# Minibinder variants against a DUF4286 protein

Our target is a DUF4286 domain-containing protein from Cystobacterineae.

Target sequence: MTTALYVVVIDVEPGAEAAWNHWHEATHVPEVLREPGFRGCRKWKDTERAPDGWARYVCHFELSSEADFARYTTSDAAKHLRAESLARFGTMTRYARQVLTEVKRF

Starting binder sequence: VEYTEEEKRIVSSNLDDAVARFEDLHGRLDPKNEEARRLFSEAAKLLAFIMKAFKAASLSFEELMELMEEFNRIAARVEEAINS

All structures and outcomes here are computed predictions, not measurements, and real binding may differ.

1. With the starting binder as our reference, we swap K to N at position 52, in helix 2, where the lysine forms a salt bridge with target E84. Predicted binding is reduced. The asparagine only grazes target H80, and binder A44 loses target L86, though binder M51 gains target A83. The lost bridge need not be the cause.

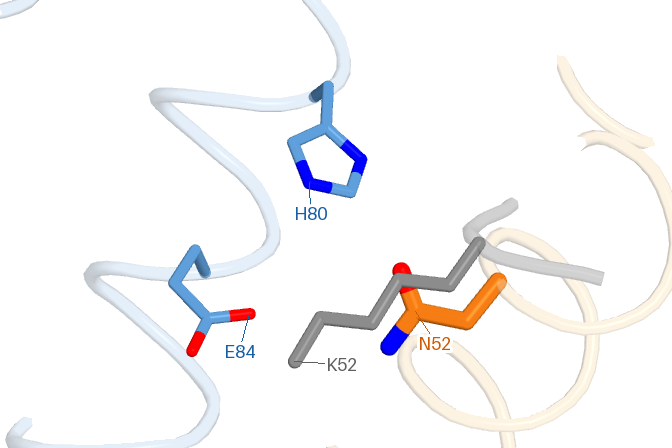
K to N at position 52, with the old side chain in gray, the new one in orange, and target H80 and E84 in blue. Only one of the repeated predictions is pictured each time, with dashes for its possible hydrogen bonds; the discussion ignores those that don't recur across predictions.

2. Next is R to E at position 37, in helix 2. The arginine pairs with target E13, rests against target T91 and hydrogen bonds to its backbone. Predicted binding is sharply reduced, and the mutant cannot be placed reliably. Its negative charge probably repels E13.

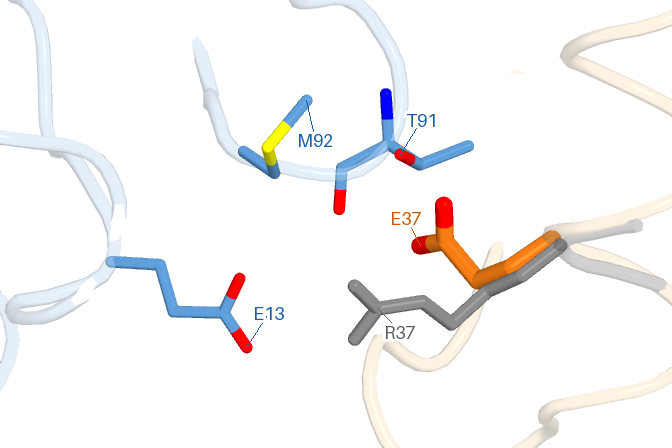
R to E at position 37, superimposed on the reference, with target E13, T91 and M92.

3. We swap F to Q at position 40, whose ring extends from helix 2 onto target L86, G90 and T91. The result is greatly reduced predicted binding. No dependable complex emerges, suggesting that a polar amide cannot replace the ring's packing.

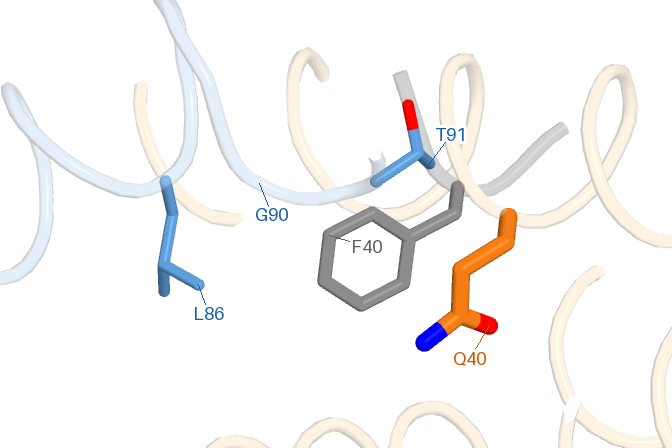
F to Q at position 40, with target L86, G90 and T91.

4. Now take R to K at position 37, replacing the arginine that engages target E13 and T91. Predicted binding is improved. The lysine keeps the positive charge and the packing against T91, but makes neither the salt bridge nor the hydrogen bond, so the contacts do not explain the gain. This mutant becomes the reference.

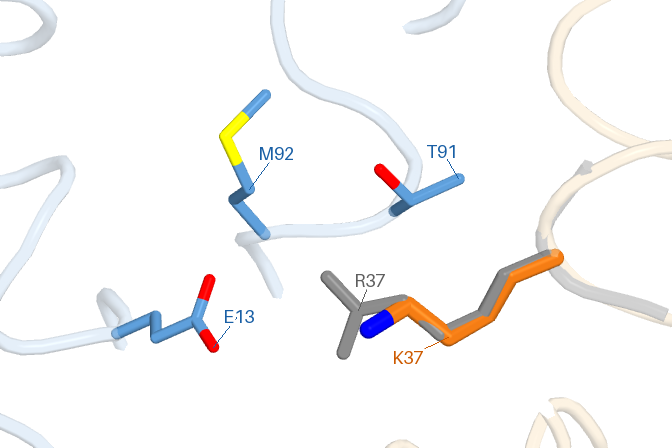
R to K at position 37, with target E13, T91 and M92.

5. In helix 1 we swap V to L at position 19, where valine touches target K79. This improves predicted binding. Leucine reaches target A83 as well, while binder K45 and M51 gain target A87 and A83, respectively. The longer side chain may seat the binder more snugly on the target helix. The new reference carries both L19 and K37.

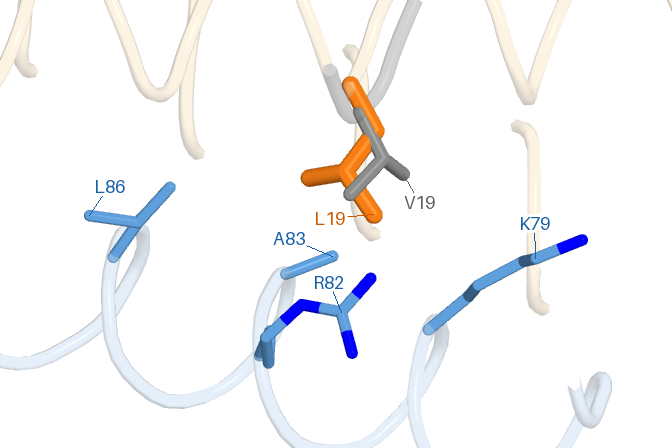
V to L at position 19, with target K79, R82, A83 and L86.

6. In the loop after helix 1, P to F at position 31 replaces a proline lying against target W54. Predicted binding is essentially unchanged, so the proline stays. The phenylalanine adds target T91, T93 and R94, but binder L29 loses T91, perhaps offsetting the gain.

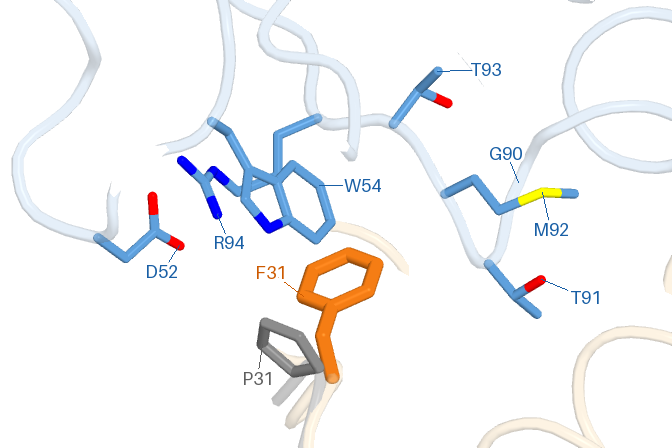
P to F at position 31, with target residues including W54, T91, T93 and R94.

7. This mutant has F to L at position 40, exchanging the ring that covers target L86, G90 and T91. Predicted binding is strongly reduced, with no trustworthy placement of the binder. Being hydrophobic is apparently not enough here, and the ring's size and flatness probably matter.

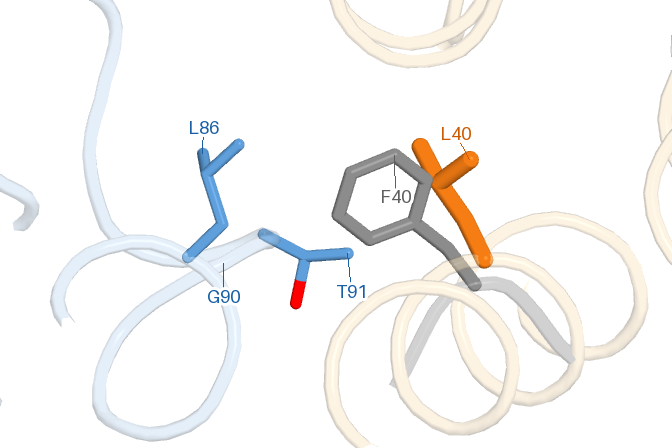
F to L at position 40, with target L86, G90 and T91.

8. Consider H to Y at position 26, in helix 1. The histidine touches target L86, G90 and Y95 and hydrogen bonds to the target backbone at G90 and T93. The swap greatly reduces predicted binding and leaves the bound arrangement uncertain. Tyrosine is likely too long to reproduce those bonds.

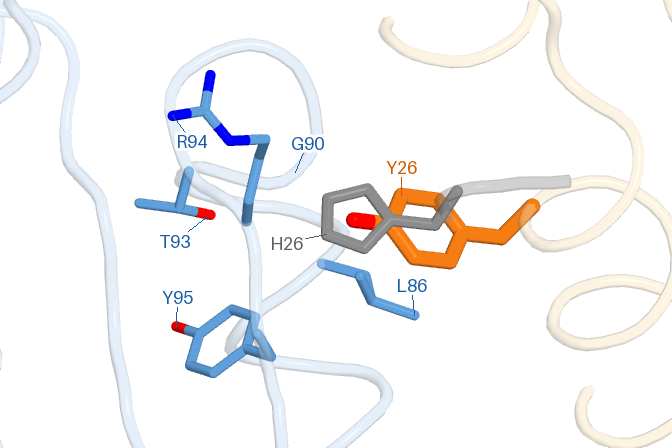
H to Y at position 26, with target L86, G90, T93, R94 and Y95.

9. Swapping F to Y at position 40 adds a hydroxyl to the ring that meets target L86, G90 and T91. Here predicted binding is reduced. Tyrosine keeps G90 and T91 but loses L86, and binder K45 leaves target A87. Making room for the hydroxyl may shift the ring.

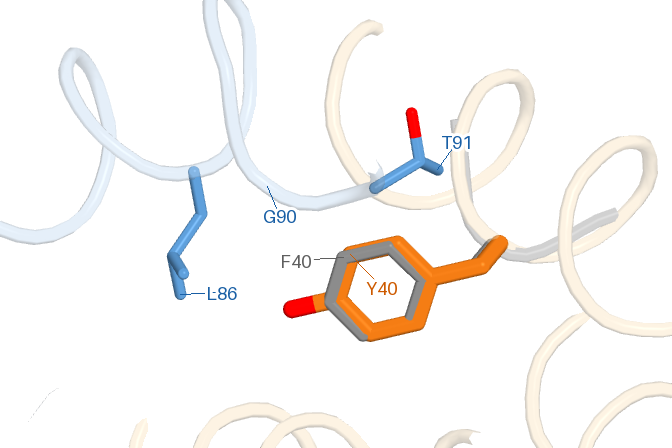
F to Y at position 40, with target L86, G90 and T91.

10. We turn to D to S at position 16, in helix 1, where aspartate lies against target K79 and forms a salt bridge with it. Predicted binding is about the same, and the reference stands. Serine hydrogen bonds to K79, plausibly making up for the bridge. Binder L19 gains target R82, while binder K45 loses target A87.

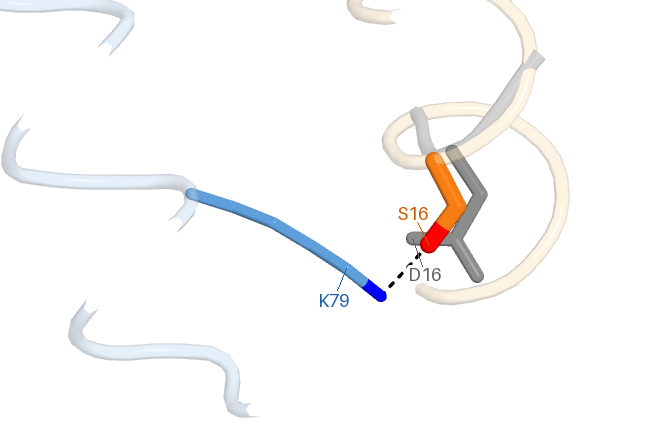
D to S at position 16, with target K79.

11. The swap K to D at position 45 reverses the charge of a helix 2 residue touching target A87. It leaves predicted binding effectively unchanged and is not kept. Aspartate just brushes A87, and binder L19 loses target A83, so neither contact seems essential.

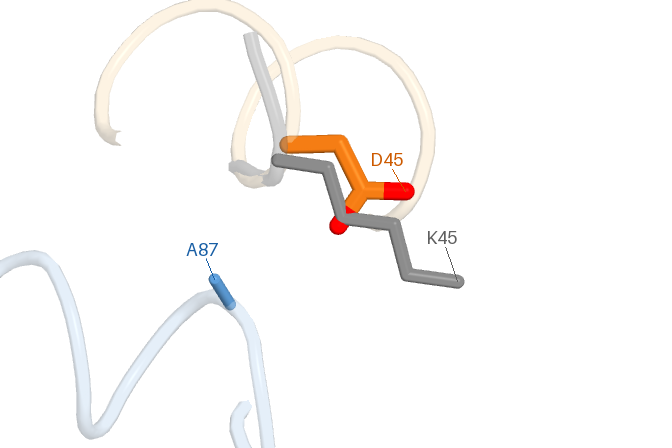
K to D at position 45, with target A87.

12. Next comes L to E at position 19, where leucine sits against target K79 and A83. Predicted binding holds steady, so leucine remains. Glutamate forms a salt bridge with target R82, binder E23 switches from R82 to target R97, and binder D16 loses its packing against K79. The new charge pairing may balance the lost packing.

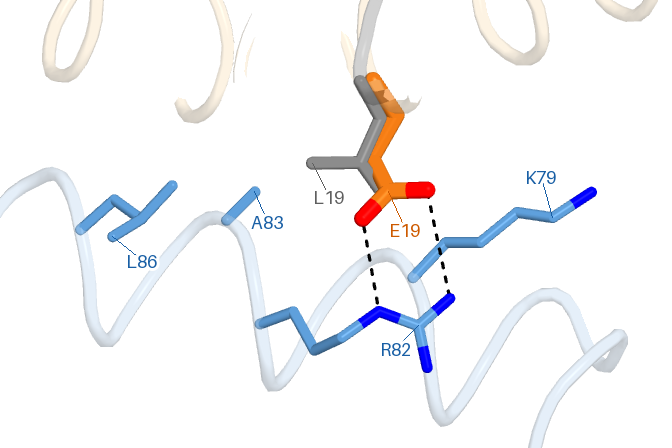
L to E at position 19, with target K79, R82, A83 and L86.

13. With H to S at position 26, we replace the ring that contacts target L86, G90 and Y95 and bonds to the target backbone. Predicted binding is reduced. Serine retains only the hydrogen bond to G90. Binder F40 also loses L86, although binder E23 gains it. Serine is probably too small to fill the site.

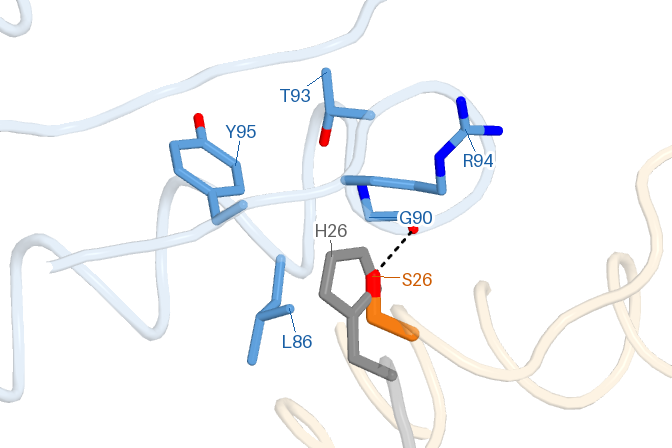
H to S at position 26, with target L86, G90, T93, R94 and Y95.

14. Now we swap K to Y at position 52, the salt bridge partner of target E84. We see no real change in predicted binding, and lysine stays. Tyrosine only skims target H80, and binder K45 loses target A87. The bridge thus looks dispensable, and the contacts do not settle why asparagine fares differently in the starting binder.

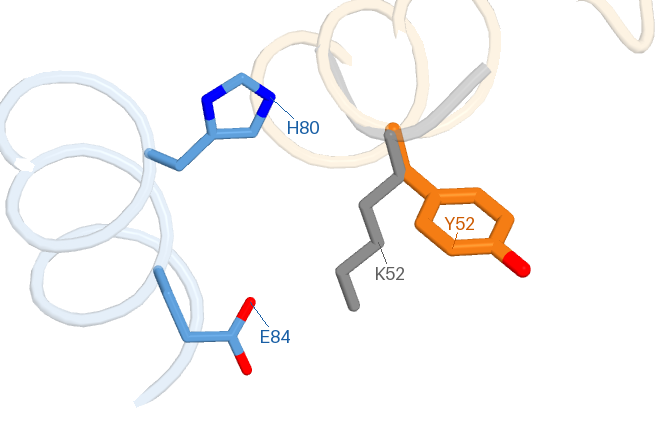
K to Y at position 52, with target H80 and E84.

15. In helix 2, A to F at position 44 replaces an alanine facing target L86 and A87. Predicted binding is severely reduced, and no convincing docked structure results. The two helices likely approach too closely here to admit a ring.

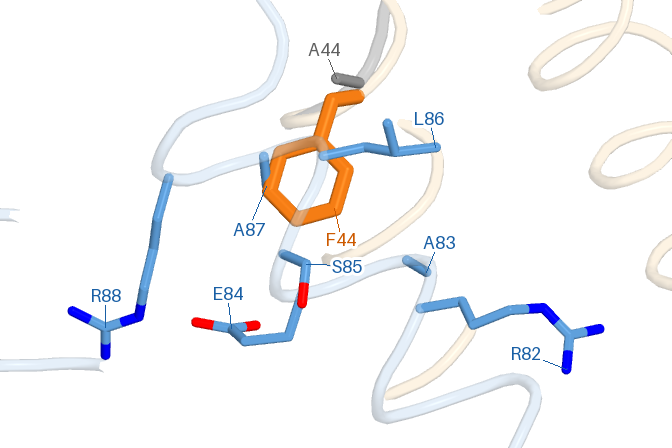
A to F at position 44, superimposed on the reference, with target R82 through R88.

16. This mutant carries L to W at position 19, changing the leucine next to target K79 and A83. Predicted binding is reduced by a wide margin. Tryptophan lies on target R82, A83 and L86, while binder F40 and A44 both lose L86 and binder D16 loses its packing against K79. The bulky ring appears to crowd out its neighbours.

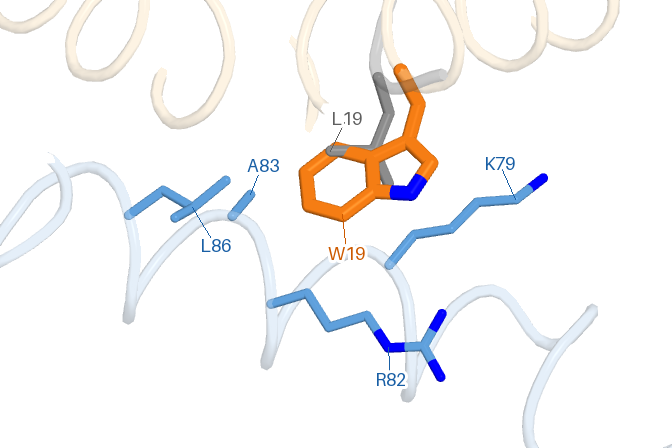
L to W at position 19, with target K79, R82, A83 and L86.

17. We swap L to D at position 19, again starting from leucine's contacts with target K79 and A83. Predicted binding is roughly unchanged, and the reference keeps leucine. Aspartate touches K79 and pairs with target R82, as binder E23 moves to target R97. As with glutamate, a salt bridge seems able to substitute for nonpolar contact.

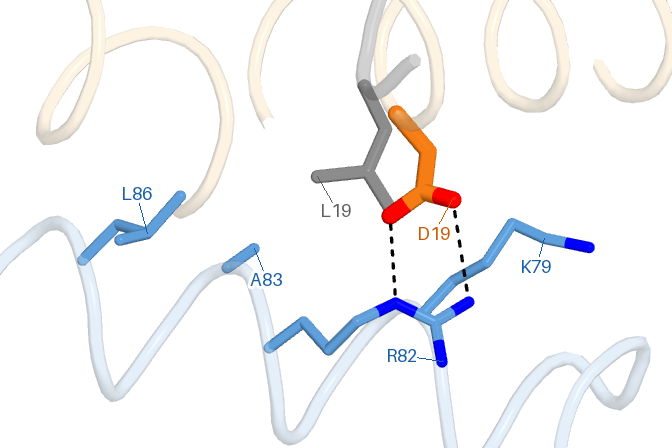
L to D at position 19, with target K79, R82, A83 and L86.

18. Take H to L at position 26, where histidine nestles among target L86, G90 and Y95 and bonds to the backbone of target G90 and T93. Predicted binding is heavily reduced. Leucine touches only target G90 and T91, and binder P31, F40 and K45 each lose a contact. Its side chain cannot make the hydrogen bonds, which probably help align the interface.

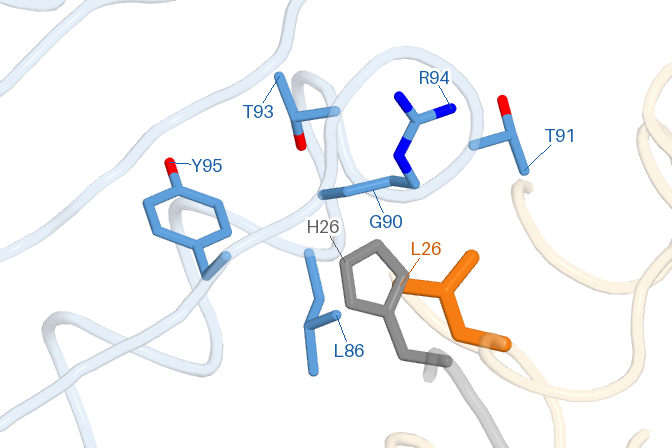
H to L at position 26, with target L86, G90, T91, T93, R94 and Y95.

The best design overall is mutant 5, combining R to K at position 37 with V to L at position 19. Its predicted binding is greatly improved over the start, and its interface is modelled with confidence.

Final binder sequence: VEYTEEEKRIVSSNLDDALARFEDLHGRLDPKNEEAKRLFSEAAKLLAFIMKAFKAASLSFEELMELMEEFNRIAARVEEAINS

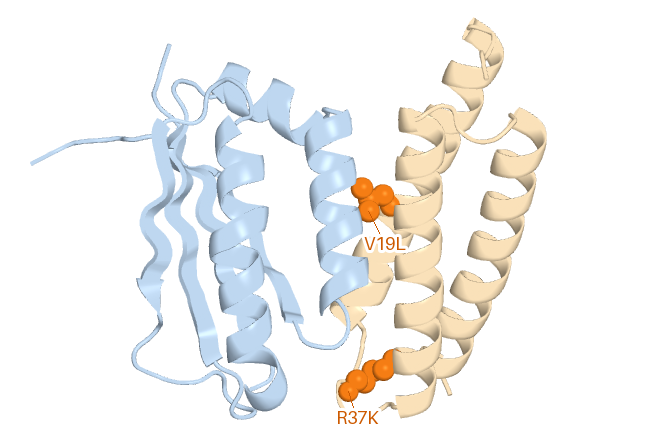
The final complex, with the target in pale blue, the binder in pale orange, and side chains that differ from the start as orange spheres.

So what does this target want? The predictions favor a close fit around target L86, A87, G90 and T91, carried by binder positions 26, 40 and 44. They favor histidine at 26 for its combination of packing and backbone hydrogen bonds, phenylalanine at 40 for its flat nonpolar ring, and a small residue such as alanine at 44. At binder position 37 they prefer a positive charge, with lysine ahead of arginine. At 19, leucine does better than valine, and an acidic residue pairing with target R82 does about as well as leucine.

Binder positions 16, 31 and 45 each tolerate the one swap tried, and 52 accepts tyrosine. The predictions argue against glutamate at 37, large rings at 19 or 44, asparagine at 52, and every replacement tried for binder H26 and F40.